Biochemist: The target is a toxin from Actinomycetes.

Target sequence: MAIRWADSAEKHGIAREDALNAILNQIYHVEQFDEPRVESGVRPDLFIGPSRDRRMILEVMAAITPPNDILVFHVMEARRKILDIAERGTTE

Starting minibinder: DYDLSPFSRIELKVPRMITKNYLNKLMRKIRKAKSMKVMKRNVKKFMTAFSEFVMLEKALGVRDKKFLKRLSKFEKKYKKKVGLN

Predicted complex (target, then binder):
């Protein structure tokens, strides 16, 4: 499996499948959104997207080394300040 | 006709989408490359990512024929241009 999950990604009790749904059905995507947060030194991507039932908008952060290394380290209901960043940073 | 659990499918769909986006980026970089050294380096990355995409599609039981044909033509053209087999 190409997707790995840091312990920090489970902190807010959001199911992995909801985080993956948010990535798959992303509303916003900001590449290299922040400074490196993981040992590899890879700058994280930010994804804003819905939970599977579409009742929540989630912020998901992952360190991605394409094509086969994806580490999700942050998942929670999207915060206003993060949405503001995503809206300014997205060209989608 | 694969018998995939719902969890297995979404765990493959996300990497497939990410790999497709990366392939599109690599194609743009390769077309715009200013030197043969840069072009060759990115063609090698393209070849690896293309192989991964094919594996993910096989595991999912899907086949994006149009995109695969485009990748195949692109690979053939630029492998020749940079002197790879």
């Amino acid at each position: 499996m190409a997707i790995r999950w840091a312990d920090s990604a489970e902190k807010h009790g959001i199911a992995r499948e909801d985080a993956l749904n948010a990535i798959l059905n992303q509303i916003y995507h900001v590449e290299q959104f922040d400074e490196p947060r993981v040992e590899s030194g890879v700058r994280p991507d930010l994804f804003i997207g819905p939970s599977r039932d579409r009742r929540m908008i989630l912020e998901v952060m992952a360190a991605i080394t394409p094509p086969n290394d994806i580490l999700v380290f942050h998942v929670m209901e999207a915060r206003r300040k993060i949405l503001d960043i995503a809206e300014r940073g997205t060209t989608e | 006709d694969y018998d995939l659990s719902p969890f297995s499918r979404i765990e493959l769909k996300v990497p497939r989408m990410i790999t497709k986006n990366y392939l599109n980026k690599l194609m743009r970089k390769i077309r715009k490359a200013k030197s043969m050294k840069v072009m060759k380096r990115n063609v090698k990355k393209f070849m690896t990512a293309f192989s991964e995409f094919v594996m993910l599609e096989k595991a999912l039981g899907v086949r994006d024929k149009k995109f695969l044909k485009r990748l195949s033509k692109f690979e053939k053209k630029y492998k020749k241009k940079v002197g790879l087999n």

Structural biologist: All the structures, and whether binding rises or falls with each mutation, are computed predictions that no measurement has confirmed.

Biochemist: What does the first step, T19W in the binder, do?

Structural biologist: It ranks lower than the start, which remains the incumbent. T19, in helix 1, rests against target P67 and hydrogen-bonds to its backbone. Tryptophan keeps both interactions and spreads onto target I64, P66, N68 and I70, while binder T48 also reaches P67. Those additions don't explain the drop, though the bulky ring may be awkward to accommodate.

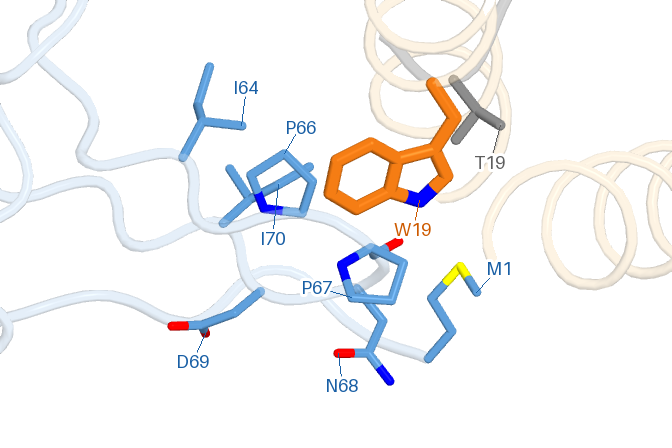
T19W near target P66, P67 and N68, with the old side chain in gray, the new one in orange and target residues in blue. Each close-up shows one of several predicted models, with close polar atoms joined by dashes; only those that persist from model to model count as bonds in the text.

Biochemist: How does M55Q fare?

Structural biologist: It ranks higher and becomes the incumbent. Neither side chain at this helix 2 position has a lasting contact with the target. Elsewhere, binder T19 leaves target P67 and hydrogen-bonds to target N68 instead. The benefit of the more polar glutamine is presumably indirect, perhaps through how the binder sits against that loop.

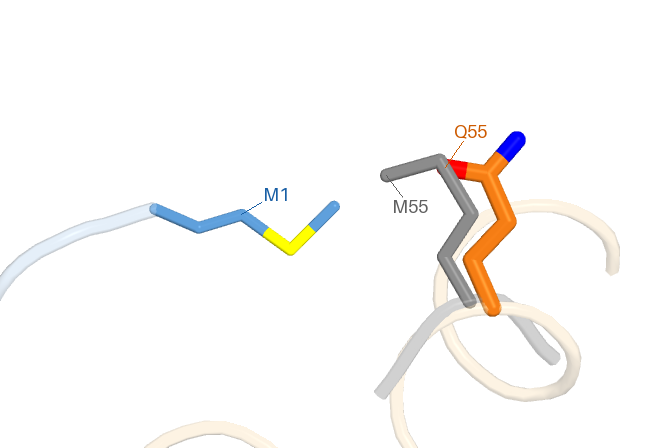
M55Q in the binder, shown with target M1.

Biochemist: And I10L, in helix 1?

Structural biologist: This ranks higher, so it is carried forward with M55Q. Isoleucine lies against L20, N21 and L24 on a target helix. Leucine meets E17 and L20 of that helix, and binder F7 gains contact with L20 too. The two side chains are alike in size and hydrophobicity, so I infer that the placement of the branch matters. Leucine is also generally more comfortable in a helix.

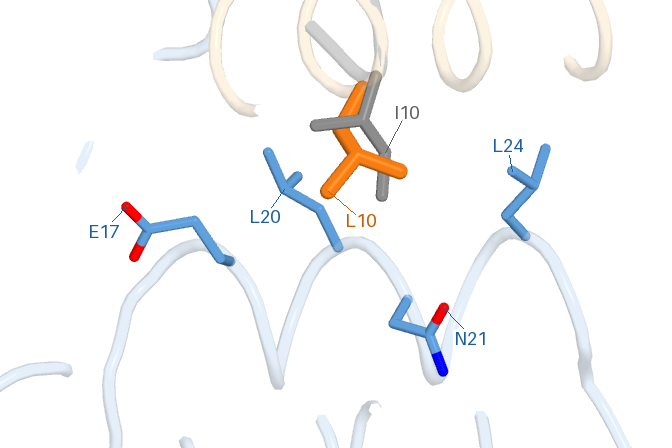
I10L beside target E17, L20, N21 and L24.

Biochemist: What happens with P15L?

Structural biologist: The design ranks higher, and L15 joins the incumbent. Proline, in helix 1, touches target I3 and I70, whereas leucine reaches target M1, I3 and N68. Binder Y2, L4 and F7 also gather around M1. In exchange, F7 leaves target E17 and L20, and binder V14 loses target I3. Leucine offers a longer nonpolar side chain and restores the backbone NH that proline lacks, so both reach and helix stability could contribute.

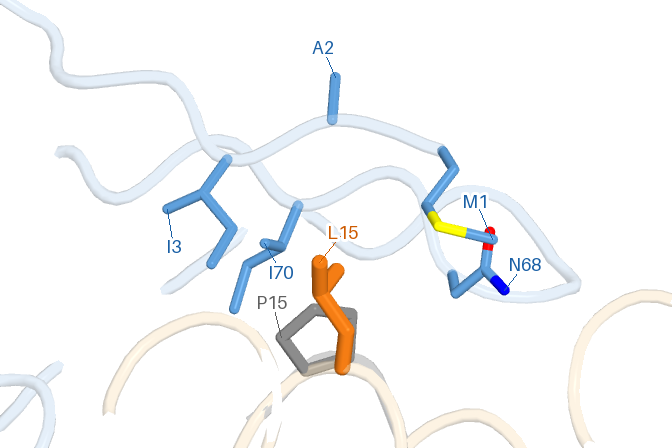
P15L among target M1, I3, N68 and I70.

Biochemist: What about E75D, in helix 3?

Structural biologist: The ranking is essentially unchanged, and the incumbent keeps E75. Neither acid steadily engages the target. Shortening a side chain away from the interface while preserving its charge probably changes little that the target can sense.

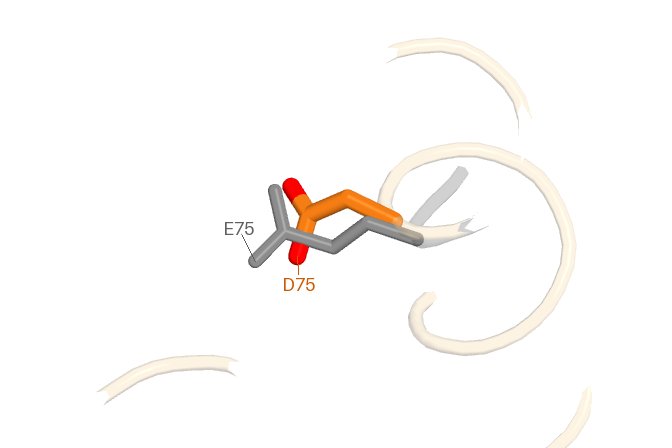
E75D, with no target residue near enough to be drawn.

Biochemist: Where does F7R land?

Structural biologist: Lower than the incumbent. F7, in the binder's opening loop, sits against target M1 and A2. Arginine instead forms a salt bridge with target E17, but also comes close to the positive charge of target R16. Binder Y2 and L4 let go of target M1, and binder I18 loses target N68, although binder E11 and V14 pick up contacts. Charge repulsion and the lost aromatic packing may outweigh the salt bridge, so F7 stays.

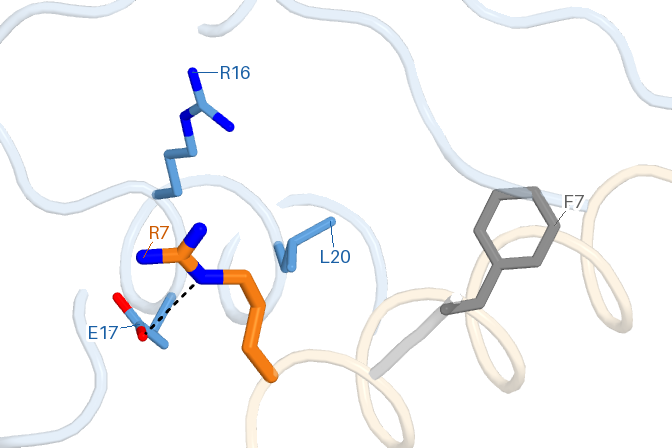
F7R near target R16, E17 and L20, with the old binder laid onto the new pose.

Biochemist: Back at position 15, how does L15V compare?

Structural biologist: Valine ranks lower. It retains target I3 and N68 but falls short of M1. Binder Y2, L4 and F7 also come off M1, with F7 moving to target R16, E17 and L20. Valine is shorter than leucine and branches next to the backbone, which plausibly costs both reach and helical preference.

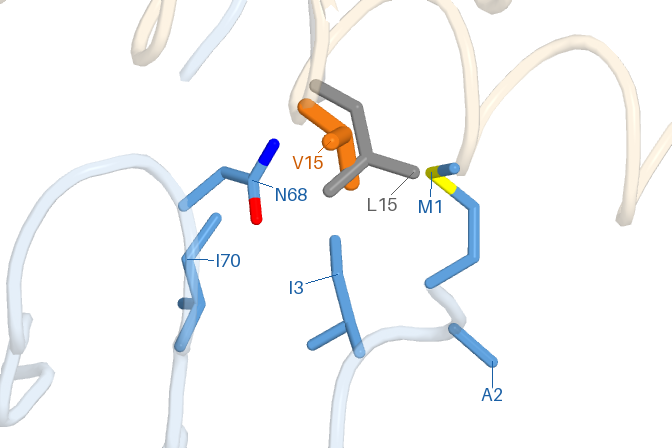
L15V with target M1, I3, N68 and I70.

Biochemist: And L15F?

Structural biologist: That ranks lower as well, leaving leucine in place. Phenylalanine keeps target M1, I3 and N68 and adds A2 and I70. Around it, however, binder Y2 loses M1, binder F7 loses A2 and binder I18 loses N68. My reading is that the rigid ring gains its contacts at its neighbors' expense, so reaching M1 is not sufficient.

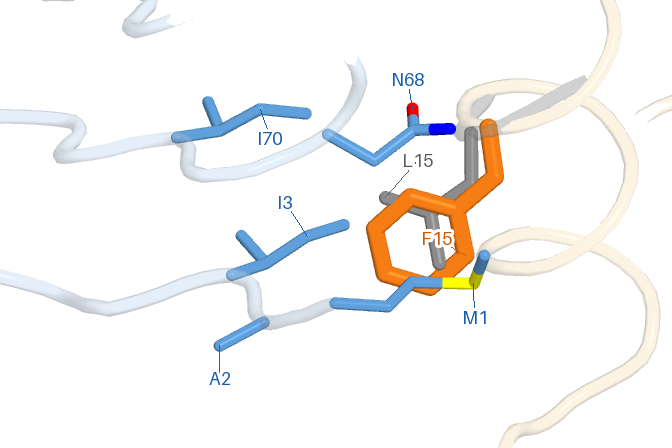
L15F amid target M1, A2, I3, N68 and I70.

Biochemist: What does V14W do next door?

Structural biologist: It ranks far lower and is dropped. V14 sits in the middle of helix 1's binding face, against target L20. With tryptophan, the binder cannot be placed on the target with any confidence, so there are no new contacts to interpret. A likely explanation is that a space suited to valine cannot take such a large ring.

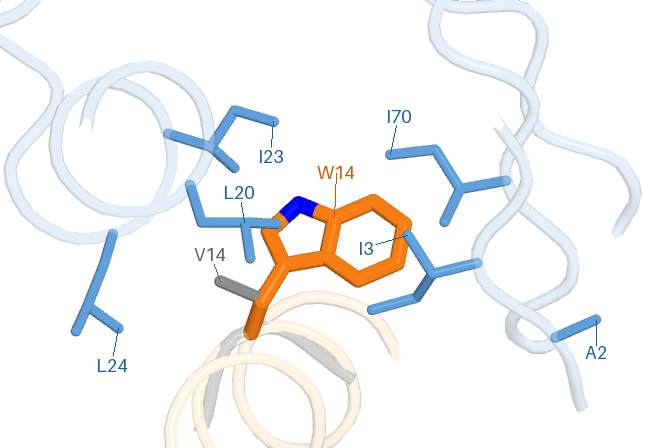
V14W laid onto the earlier design's pose, with target I3, L20, I23, L24 and I70.

Biochemist: How about Y22L, further along that helix?

Structural biologist: Leucine ranks lower, so tyrosine is retained. Y22 covers both P66 and P67 in a target loop, while leucine touches only P67. Aromatic faces often stack well against proline rings, and a smaller, branched side chain seems unable to provide the same cover.

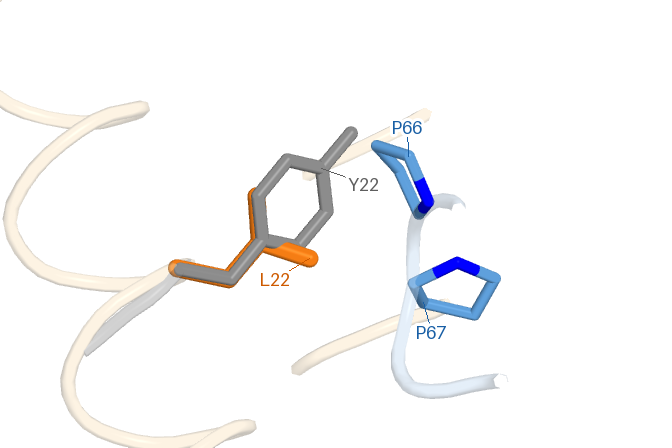
Y22L opposite target P66 and P67.

Biochemist: E52K reverses a charge in helix 2. What is the result?

Structural biologist: It ranks lower, and E52 stays. Glutamate leans on target M1 and hydrogen-bonds to target N68. Lysine still touches M1 and adds target P67, but the hydrogen bond disappears. A carboxylate can accept a hydrogen bond from asparagine, which lysine's charged amine cannot. Either that loss or the reversed charge could account for the decline.

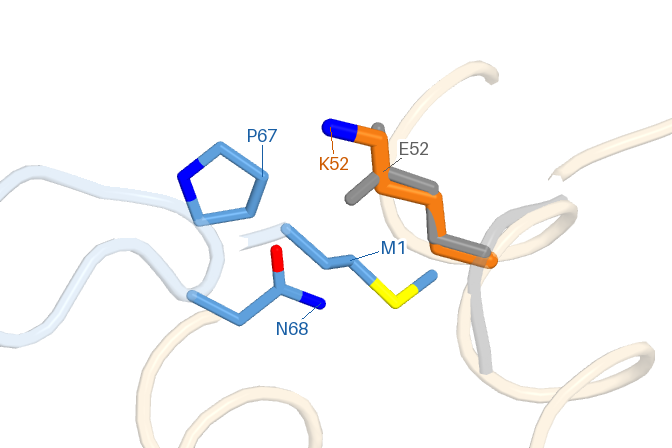
E52K near target M1, P67 and N68.

Biochemist: And E11R, in helix 1?

Structural biologist: This step ranks far lower and is set aside. Both side chains contact target I3. Binder Y2, L4 and F7 withdraw from target M1, F7 shifts to target E17 and L20, and binder V14 regains target I3. Those changes don't clearly explain so large a fall. The negative charge may matter here, but no salt bridge appears to support that idea.

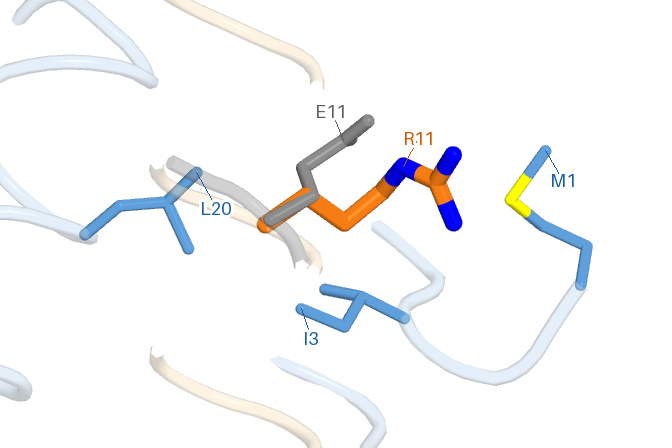
E11R alongside target M1, I3 and L20.

Biochemist: What comes of V14T?

Structural biologist: Threonine ranks far lower, so the incumbent keeps valine. The binder adopts a different pose, in which position 14 meets target I27 and I57 instead of L20. Threonine has nearly valine's shape, with a hydroxyl replacing a methyl, and burying an unpaired hydroxyl is costly. Together with V14W, this suggests that the site needs a side chain that is both compact and nonpolar.

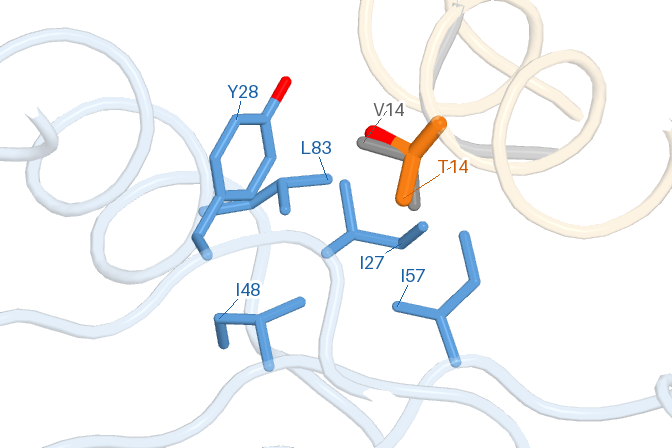
V14T with target I27, Y28, I48 and I57, the old binder being laid onto the new pose.

Biochemist: How does Y22W rank?

Structural biologist: About level with the incumbent, which stays as it is. Tryptophan spans target P66 and P67 as tyrosine does, while binder F7 loses target A2. This position apparently has room for a larger ring but gets no net benefit from it.

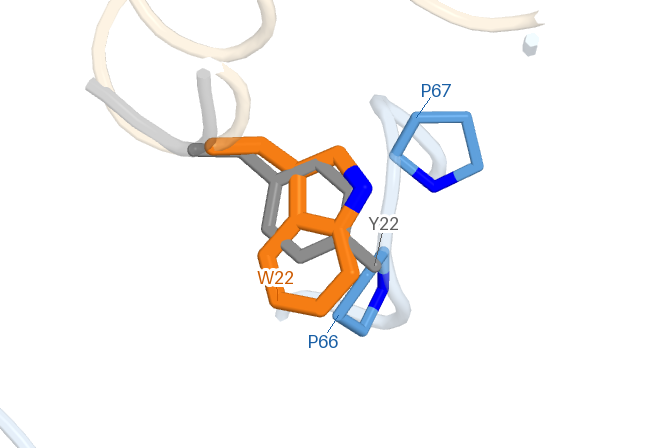
Y22W beside target P66 and P67.

Biochemist: What about M17V?

Structural biologist: It ranks about the same and isn't adopted. Methionine, in helix 1, lies across target I23 and L24, whereas valine only grazes target L24 and Q26. Meanwhile, binder V14 gains target I23 and binder I18 gains target F47. These neighbors may make up for what the shorter side chain gives away.

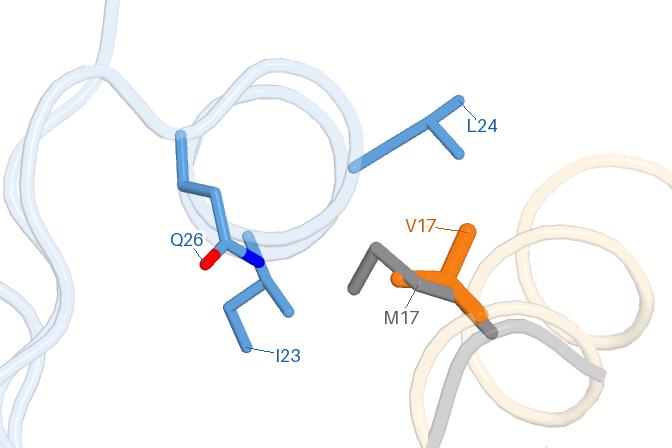
M17V near target I23, L24 and Q26.

Biochemist: Where does L15K come out?

Structural biologist: Roughly tied, so L15 remains. Lysine contacts target M1, I3 and N68, just as leucine does, and adds a hydrogen bond to the backbone of M1. Its long, flexible hydrocarbon stem probably stands in for leucine in a way that short valine and rigid phenylalanine cannot. Binder Y2, L4 and F7 leave M1, and F7 moves to target R16, E17 and L20. The same shift accompanies L15V, so that rearrangement alone doesn't decide the ranking.

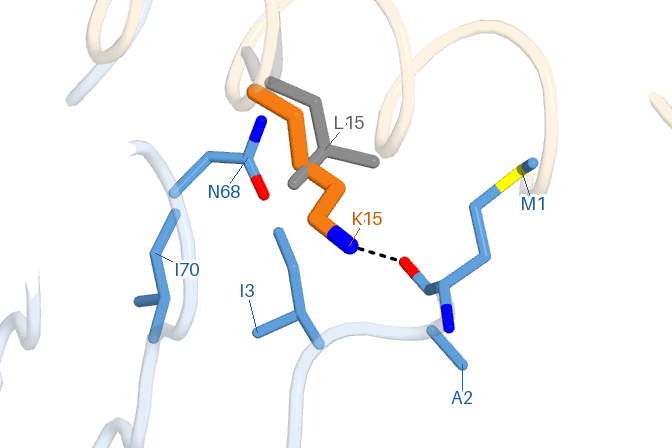
L15K among target M1, I3, N68 and I70.

Biochemist: What does E52D do?

Structural biologist: The ranking holds about steady, and the incumbent keeps glutamate. Aspartate preserves both the contact with target M1 and the hydrogen bond to target N68, though binder I18 loses target I64. Set beside E52K, this suggests that the acidic group matters more than the length of the chain carrying it.

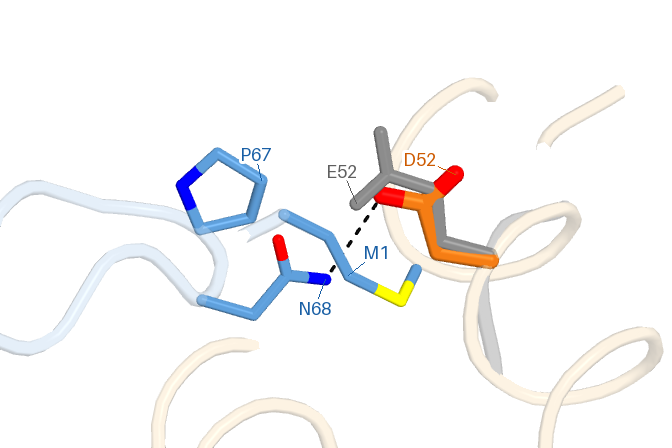
E52D with target M1, P67 and N68.

Biochemist: And Y22F?

Structural biologist: It ranks on a par with the incumbent, so tyrosine stays. Phenylalanine still covers target P66 and P67, while binder M17 loses target I23. The tyrosine hydroxyl looks dispensable. With tyrosine, tryptophan and phenylalanine level and leucine lower, the aromatic face appears to be the useful feature.

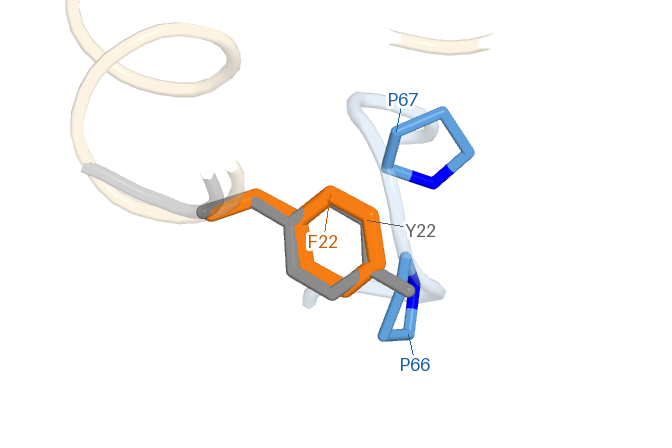
Y22F facing target P66 and P67.

Biochemist: Which design is best overall?

Structural biologist: The incumbent carrying I10L+P15L+M55Q. It ranks far higher than the start, and its interface is predicted with confidence.

Final sequence: DYDLSPFSRLELKVLRMITKNYLNKLMRKIRKAKSMKVMKRNVKKFMTAFSEFVQLEKALGVRDKKFLKRLSKFEKKYKKKVGLN

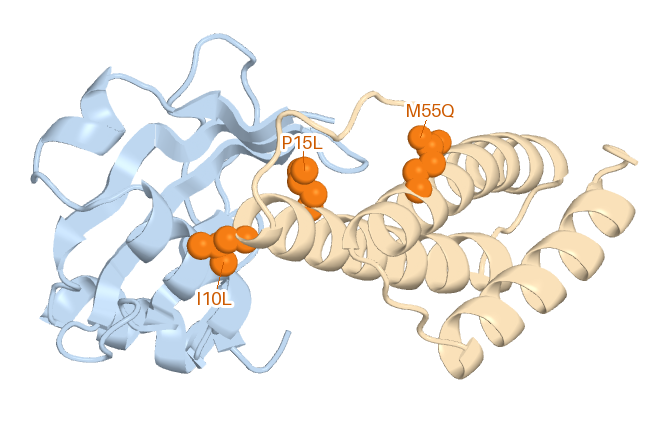
The whole final complex, with the target in pale blue, the binder in pale orange and the side chains of I10L+P15L+M55Q as orange spheres.

Biochemist: So what does this target want from a binder?

Structural biologist: The predictions favor a largely nonpolar face on helix 1. Binder L10, V14 and M17 lie along the target helix bearing L20, I23 and L24, while binder L15 and I18 cover the area around target M1, I3, I64 and I70. Position 14 looks especially demanding, with compact, nonpolar valine far ahead of both alternatives. Position 10 prefers leucine to isoleucine. Position 15 favors reach with some flexibility, as in leucine or lysine, and position 22 favors an aromatic ring over target P66 and P67.

Around that face, the predictions favor phenylalanine over arginine at binder position 7, glutamate at 11, an acid at 52 to hydrogen-bond with target N68, and glutamine over methionine at 55. Binder T19 also bonds to N68. Binder K25 forms a salt bridge with target E31, and binder Y2, L4 and L56 help surround target M1, though no step mutates those four binder residues. Valine at 17 and aspartate at 75 are tolerated.

For predicted binding, the things to avoid in the binder are bulk or polarity at 14, a positive charge at 7, 11 or 52, proline, valine or phenylalanine at 15, tryptophan at 19, and losing the ring at 22. As T19W and L15F show, a side chain can touch more of this target and still leave the design ranking lower.